# Mutational analysis of a minibinder against a Gigaspora kinase-like protein

The target was a kinase-like domain-containing protein from Gigaspora.

Target sequence: MVLQFAKDTDLRSYLKKKQKKGLYKISWSEIIKLAGEITHGLKYLHDKKIIHRDLHSKNILIDDGNALIADFGMSKYLNESATLSPGGVTGLAYTDPRCFQRIKPDEKSDVYSLGLLFWELTSGIPPFSNLYVAAIISEVLKGEGEKIIENTPLEYVSLYSKCWSSNSADRPTLNEILYELEKLSTQISIEHITNKLVKNSYSYEESENCWFI

Starting binder sequence: EVDLQVLELLLFLIDKLTADAEAYVHLFIEKDPEDGQPLTVSPIEFDDKTFRIKAKRIPGTNTVELTIIEVDNKTGEKQKGIINIPLAPQEQ

Predicted starting complex, target first:
């Protein structure tokens, strides 16, 4: 008999459980812990020359409060067990903009996705979740990332913003990310981050390369 | 003849949009006297929304015009977005 792994489901569902009365709240220590665990998991893959290519919060499993990246070969079975319906924003919001231009993904493509995951830990909601899909693609192509959640330590904002740099060479290595997370864990003393969730609004952003009719 | 770069872009978008779950899609060429022959995806439904997607290369360029119609099945609200995606040149 195969025992079920996760007592909690995926990261997206886990973060949603931290929402009460339209307010998301998470401890700083938990953000740093989860960010470090995801980064260590990705480093394990990259050290074996494996690029994930589809990192997002539904592919991060939470098992007794610990984050695990879903195994590629087994992820279909685990995802179907942990998440029975497709819900929320898909992987589009986490996608390296170079992939839309059909540049072959590399390790820096996973670092881009990691940046959006780090932001999601502060927000409790998927990136660009208030946008139509066409607008999500437009925002990704702009390369400007997501709106900063109030009172997020600026050093953490700087870290995840570098992860989604338009120039992939400016994106940090996983070792640099782990180093910065360790500094943040010892040098920043806030207790919690909160985010007041906005009700039922889609944002429309037109640009040189995206129109809405 | 199917433009393989446009096809690959559409397949990539479908994979990202559905998270490679149990989505089955059909692709077909649609003739439009003013818009050329875009590749069109059969309607995709998930998360209480319906998506209609089509893509075509802008003639004489390395840019794909991507059109996405998104319908909220709960409210009936409809949004049509048009995005120009410049592709990287293919190198061997």
């Amino acid at each position: 008999m195969v025992l079920q792994f996760a007592k909690d489901t995926d990261l997206r569902s886990y973060l949603k459980k931290k929402q009460k009365k339209g307010l998301y709240k998470i401890s700083w220590s938990e953000i740093i812990k989860l960010a470090g665990e995801i980064t260590h998991g990705l480093k394990y893959l990259h050290d074996k020359k494996i690029i994930h290519r589809d990192l997002h919060s539904k592919n991060i499993l939470i098992d007794d409060g610990n984050a695990l990246i879903a195994d590629f070969g087994m992820s279909k079975y685990l995802n179907e067990s942990a998440t029975l319906s497709p819900g929320g924003v898909t992987g589009l919001a986490y996608t390296d903009p170079r992939c839309f231009q059909r540049i072959k993904p590399d390790e820096k493509s996973d670092v881009y996705s990691l940046g959006l995951l780090f932001w999601e830990l502060t927000s409790g909601i998927p990136p660009f979740s208030n946008l139509y899909v066409a607008a999500i693609i437009s925002e990704v192509l702009k390369g400007e990332g997501e709106k900063i959640i109030e009172n997020t330590p600026l050093e953490y904002v700087s870290l995840y913003s570098k992860c989604w740099s338009s120039n992939s060479a400016d994106r940090p290595t996983l070792n640099e990310i782990l180093y910065e997370l360790e500094k943040l864990s010892t040098q920043i003393s806030i207790e919690h981050i909160t985010n007041k969730l906005v009700k039922n609004s889609y944002s429309y952003e037109e640009s040189e390369n995206c129109w809405f009719i | 003849e199917v433009d393989l770069q446009v096809l690959e872009l559409l397949l990539f978008l479908i994979d990202k949009l559905t998270a490679d779950a149990e989505a089955y899609v059909h692709l077909f060429i649609e003739k439009d006297p003013e818009d050329g022959q875009p590749l069109t995806v059969s309607p995709i439904e998930f998360d209480d929304k319906t998506f209609r997607i089509k893509a075509k290369r802008i003639p004489g360029t390395n840019t794909v015009e991507l059109t996405i119609i998104e319908v909220d099945n709960k409210t009936g609200e409809k949004q049509k977005g048009i995005i120009n995606i410049p592709l990287a040149p293919q190198e061997q």

All structures and binding changes described here were predicted by a computational model, and none was measured.

## Helix 1 and strand 6

The first trial made the mutation L9Q in helix 1 of the binder, where the leucine had rested against target R102. Predicted binding after L9Q was greatly reduced, and the starting design remained the incumbent, the best design so far. The glutamine found no lasting partner, the pose shifted, and binder F12 lost its contacts with target C99, F100 and R102. The leucine probably covered the aliphatic part of the arginine and helped to seat F12, a role for which a polar amide is poorly suited.

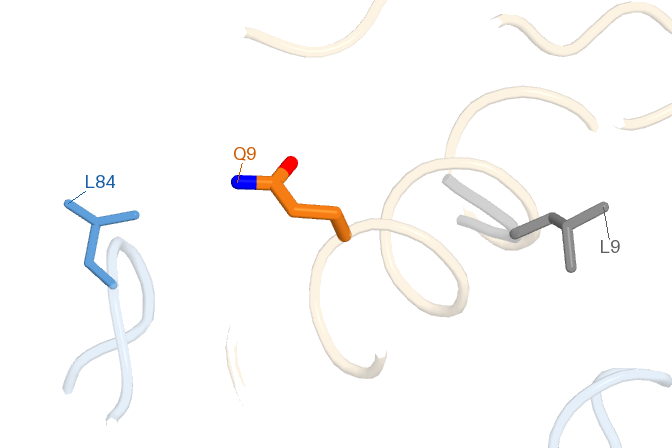
L9Q near target L84, with the old binder laid onto the new pose, the old side chain in gray, the new one in orange and the target residue in blue. Throughout, dashed lines are the polar contacts of just the one model drawn; the discussion ignores those that don't recur across predictions.

The second trial combined F46Y, in a binder loop, with G81A and I82F in strand 6. F46 had grazed target P86 and G88, and G81 had lain just within reach of target A134, W211 and F212. I82 had met target W211 through both packing and a backbone hydrogen bond. The variant showed a large loss of predicted affinity and was discarded. Y46 only brushed target T90, whereas A81 settled against target F212 and F82 added target I213 to the existing contacts. Elsewhere, binder L17 lost target L92. These contacts did not readily explain so large a loss.

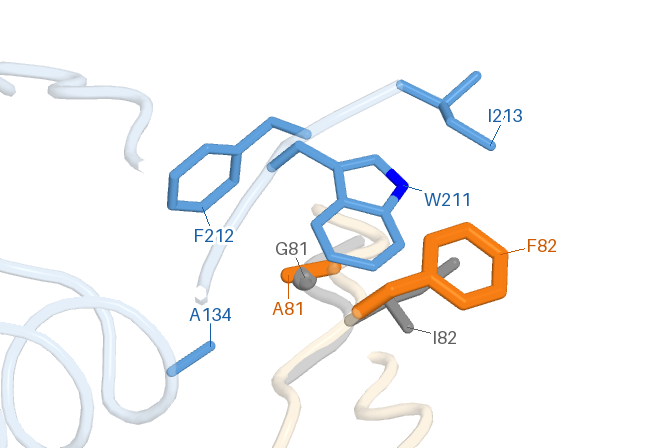
I82F and G81A beside target A134, W211, F212 and I213.

The third trial introduced K49E in strand 4 with I82V and I85G in strand 6. K49 had formed a hydrogen bond to target Y202, I82 had paired with target W211, and I85 had leaned on target F100. The computed verdict was much weaker binding, and the incumbent stood. The variant could not be placed reliably on the target, so its contacts were unknown. Glycine removes a hydrophobic side chain and tends to destabilize strands, which made I85G a plausible, though unisolated, cause.

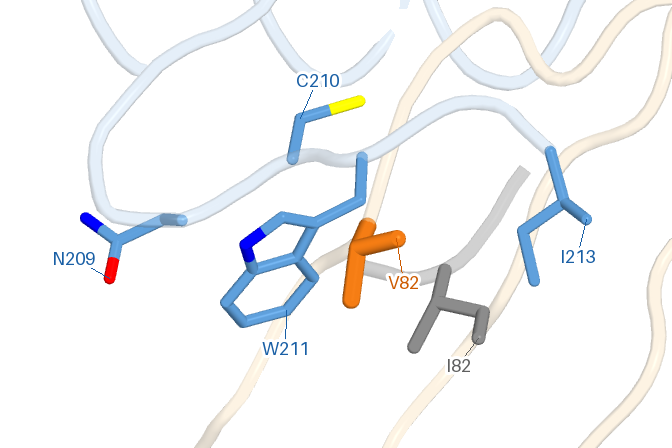
I82V near target N209, C210, W211 and I213, with the variant laid onto the earlier design's pose.

## The polar patch around target D54

The fourth trial tested D20H in the loop after helix 1, where the aspartate had made no consistent contact with the target. With this mutation the binder was expected to bind about as before, and it was not retained. The histidine lay against target D54 and formed a hydrogen bond to it. The pose also shifted, bringing binder I69 onto target F212 and taking binder L17 away from target L92. The gains and the loss may have offset one another.

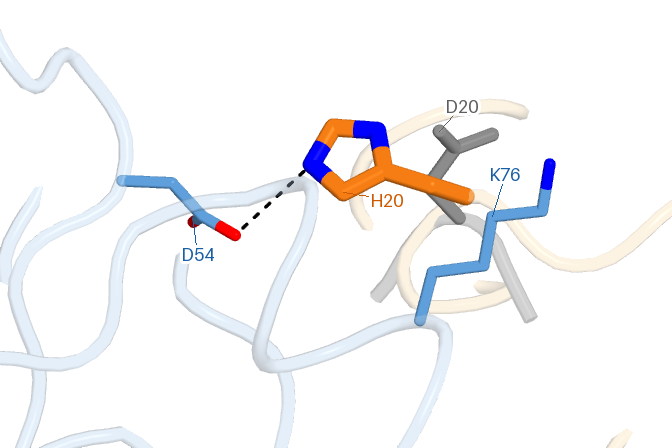
D20H with target D54 and K76.

The fifth trial combined K16S and A19T in helix 1 with F51M in strand 4. K16 had formed a salt bridge with target D54, hydrogen bonds with target R53 and T90, and a packing contact with target L92. A19 had lacked a regular partner, and F51 had touched target V133. Predicted binding after these mutations was reduced, and they were dropped. In the shifted pose M51 still met target V133, but S16 only skimmed target L92, as T19 did target P86. Serine has neither the reach nor the charge of lysine, so the missing polar network was the likeliest explanation, although the other mutations could have contributed.

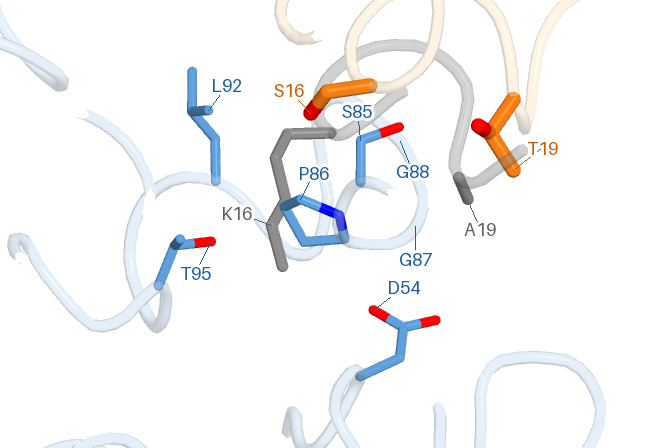
K16S and A19T among target residues including D54, P86, L92 and T95.

## The sheet facing target A134 and I137, and its flanks

The sixth trial joined K49A to L66F and I68V in strand 5. K49 had bonded to target Y202, L66 had made marginal contact with target I137, and I68 had sat against target A134. This variant suffered a large loss of predicted affinity and was rejected. No dependable pose emerged. Enlarging one sheet residue while shortening its neighbor may have spoiled the fit to the target helix, but there were no contacts with which to test that inference.

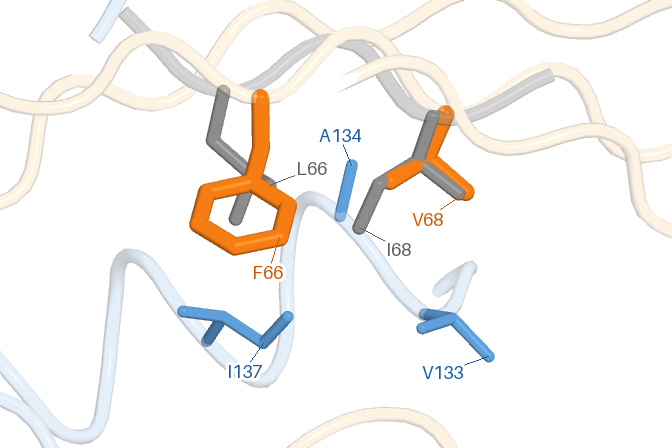
I68V and L66F with target V133, A134 and I137.

The seventh trial made E8W in helix 1 and Q79V and I83L in strand 6. E8 had lightly touched target R102, Q79 had lain against target Y132 and F212, and I83 had covered target A134 and I137. Binding was judged far worse in the model, so the starting design was kept. Again the binder had no well-defined placement, and the loss could not be traced to any one mutation.

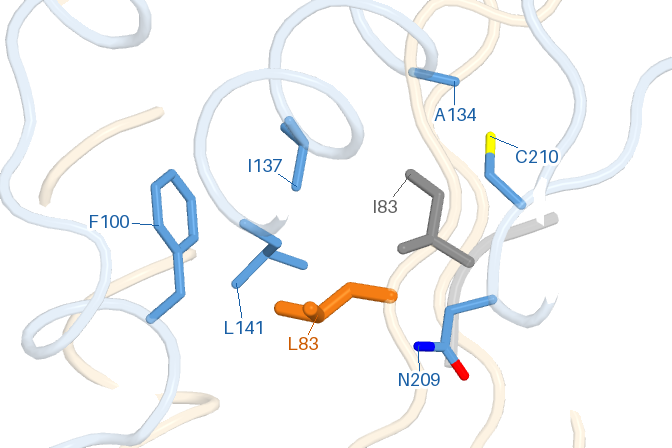
I83L near target F100, A134, I137 and L141, with the variant laid onto the earlier design's pose.

The eighth trial combined E8D, D20H and I83V. In the incumbent, E8 had only grazed target R102, D20 had been without a stable partner, and I83 had met target A134 and I137. With all three in place, the binder was predicted to bind more tightly, and this variant became the incumbent. D8 formed a salt bridge with target R102, H20 bonded to target D54 while resting on target F72, and V83 fitted against target I137 and S138. The shorter acid may have held its charge more steadily beside the arginine. Because D20H alone had been neutral, the gain probably required at least one of the other mutations, but their shares were unresolved.

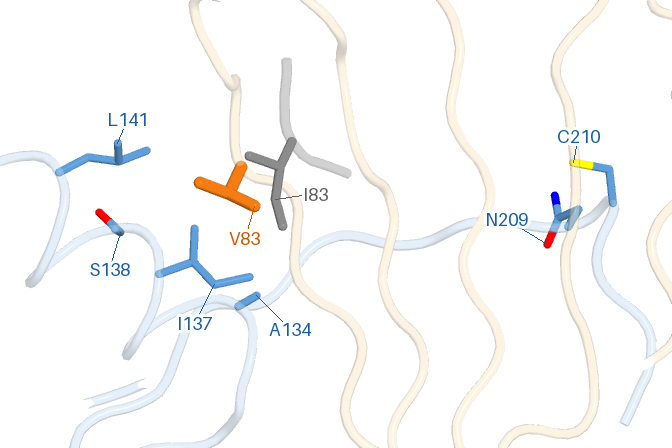
I83V with target residues including A134, I137, S138 and L141.

The ninth trial made the single mutation K49V in strand 4. In the new incumbent, the lysine no longer had any persistent contact with the target. Predicted binding after K49V was improved, and the mutation was carried forward with the previous three. The valine nestled against target L84 and P86. As the pose shifted, binder H20 engaged target H56 and binder D48 reached target T83, while binder L17 left target V133. A compact hydrophobic residue that favors strands probably suited this nonpolar stretch of target loop better than a flexible, charged one.

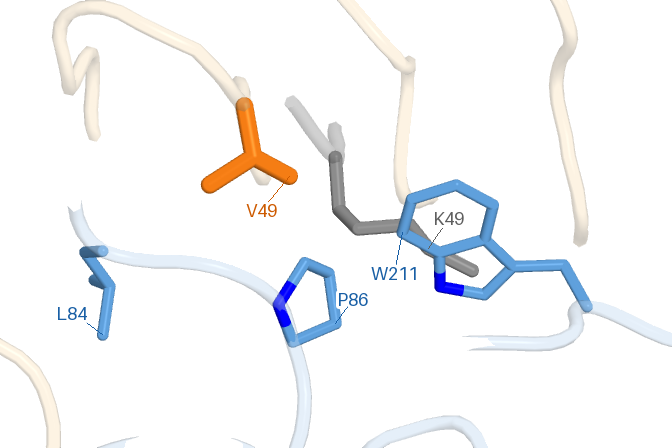
K49V with target L84, P86 and W211.

The tenth trial introduced L13E, E70A and L87G. L13 had contacted target F100, E70 had lain against target Y132 while bonding to the backbone of target V133, and L87 had touched target Q101. The variant gave a large drop in predicted affinity and was set aside. No reliable complex was obtained. Each mutation offered a possible reason: L13E put a charge beside an aromatic ring, E70A removed a hydrogen-bond acceptor, and L87G deleted a packing side chain.

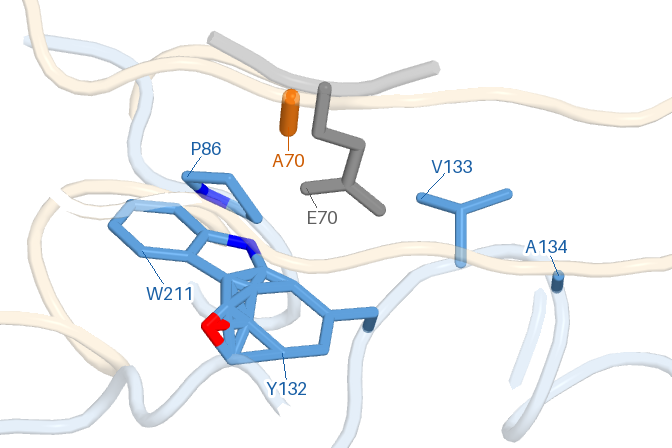
E70A near target Y132, V133 and A134, with the variant laid onto the earlier design's pose.

The eleventh trial tested V83L, where the valine had contacted target I137 and S138. The computed verdict was essentially steady binding, and the incumbent kept its valine. Leucine preserved both contacts and added target A134. In addition, binder L17 regained target V133 and binder E77 bonded to target Y132. The position appeared to tolerate either aliphatic residue, which suggested that leucine alone had not caused the loss in the seventh trial, although the background differed.

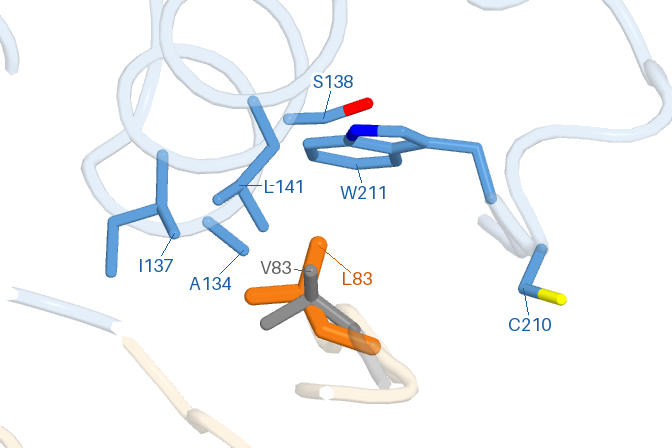
V83L with target residues including A134, I137, S138 and L141.

## Outlying positions and the contacts near target F100 and Y132

The twelfth trial combined F28Y in strand 2, T63I in strand 5 and K74E in a loop. None of the original residues had consistently touched the target. The resulting binder was expected to bind much as before, and the mutations were not adopted. The new side chains likewise found no partners, which probably explained the tolerance, though binder D47 gained a contact with target A82.

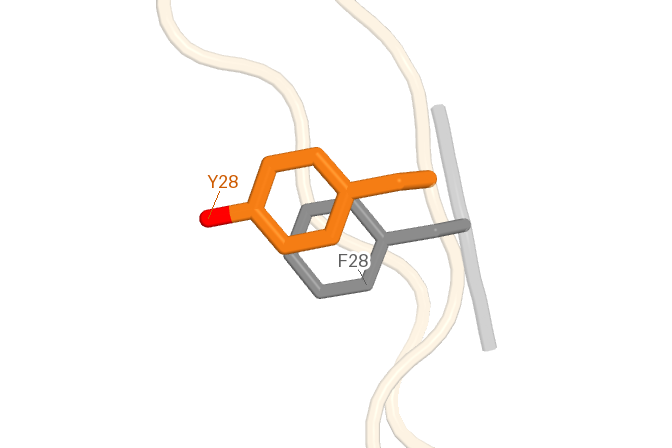
F28Y, with no target residue close enough to be drawn.

The thirteenth trial made F12L, V83F and L87Y. F12 had spanned target C99, F100 and R102, V83 had met target I137 and S138, and L87 had rested on target Q101. Predicted binding after these mutations was sharply reduced, and the incumbent was retained. L12 no longer reached target R102, F83 added target A134, and Y87 exchanged target Q101 for R102. The pose shifted, separating binder L13 from target F100 and binder H20 from target H56. Either the smaller residue at position 12 or the new aromatic bulk could have displaced helix 1.

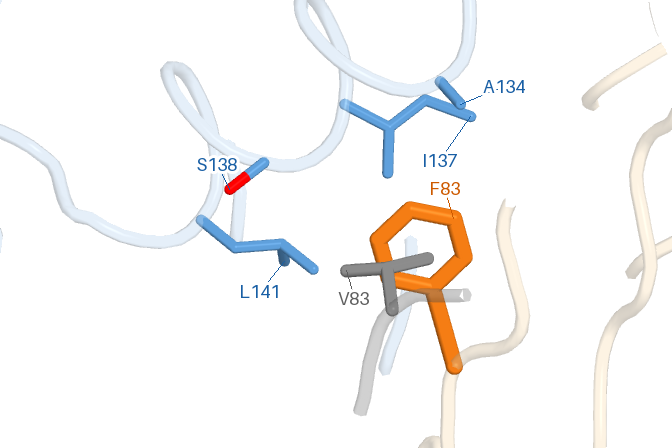
V83F with target A134, I137, S138 and L141.

The fourteenth trial tested Q79H in strand 6. The glutamine had formed a hydrogen bond to target Y132 and lain against both that ring and target W211. The variant was near parity with the incumbent in predicted affinity and did not replace it. Histidine kept only the packing against target Y132, so the lost interactions were probably minor or were compensated by contact between the rings.

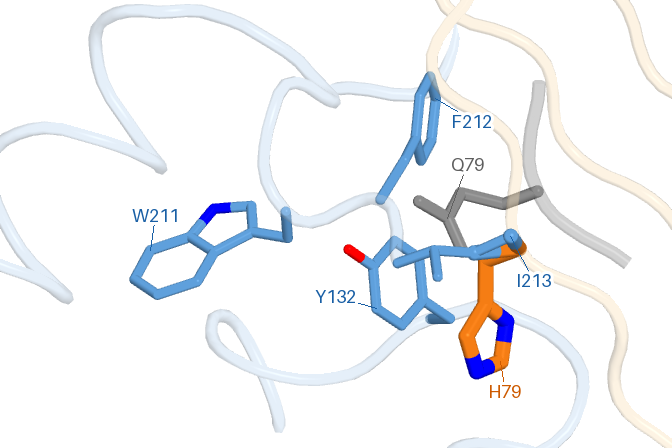
Q79H with target Y132, W211, F212 and I213.

The fifteenth trial joined Q79H to V2I and Y24R. Of the original residues, only Q79 had engaged the target, at Y132 and W211. Modelled binding held about steady, and the incumbent was unchanged. H79 again met target Y132, while I2 and R24 made no lasting contacts, consistent with their lying outside the interface.

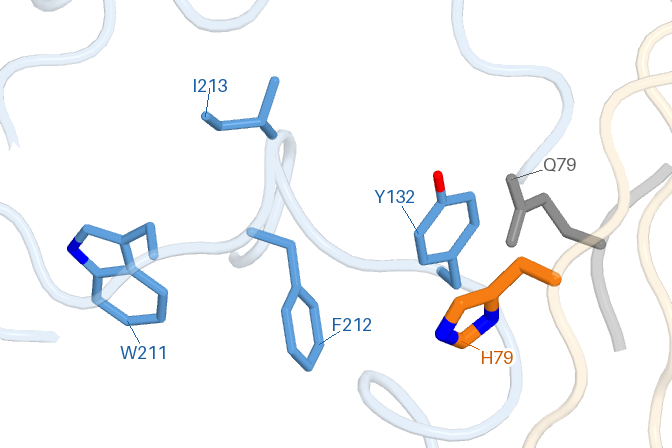
Q79H in the triple variant, beside target Y132, W211, F212 and I213.

## The interface as a whole

The best design was that of the ninth trial, which carried E8D, D20H, K49V and I83V. It was predicted to bind far better than the starting design, and its interface was modelled with confidence.

Final binder sequence: EVDLQVLDLLLFLIDKLTAHAEAYVHLFIEKDPEDGQPLTVSPIEFDDVTFRIKAKRIPGTNTVELTIIEVDNKTGEKQKGIVNIPLAPQEQ

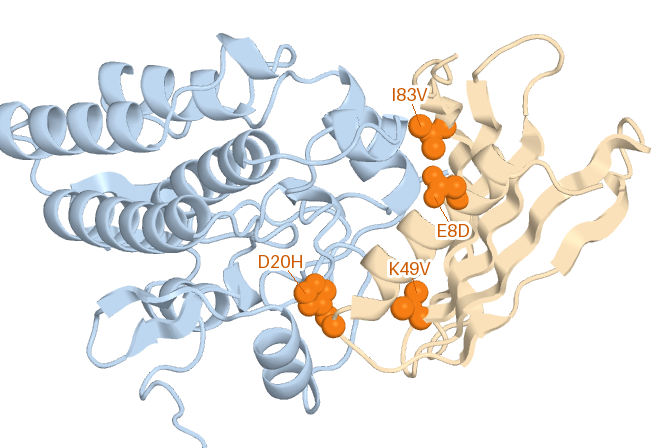
The final complex, with the target in pale blue, the binder in pale orange and the side chains that differ from the start as orange spheres.

Along helix 1, the predictions favored hydrophobic residues at binder positions 9, 12 and 13, facing target C99, F100 and R102, with a short acid at position 8 to pair with the arginine. They also favored a long cationic side chain at position 16 for target D54. Nearby, binder L17 covered target L92, and binder H20 bonded to target H56 and N79 in the final model, although histidine alone had brought no gain.

On the sheet, the clearest preference was for valine at binder position 49, against target L84 and P86. Hydrophobic residues at positions 51, 68 and 83 covered the target helix from V133 to S138, with valine or leucine serving at 83, while binder E70 bonded to the backbone of target V133. Binder I85, L87 and A88 completed the interface at target F100, Q101 and I103. Position 79 accepted glutamine or histidine, and outlying mutations changed little.

The predictions argued most directly against a polar residue such as glutamine at binder position 9. Less certainly, because the mutations came in groups, they disfavored a charge at 13, shorter side chains at 12, 16, 68 or 70, glycine at 85 or 87, and aromatic bulk at 8, 66, 82, 83 or 87. Added contacts did not by themselves improve predicted binding, and the favored designs were those that gained them while keeping helix 1 seated against target F100 and R102.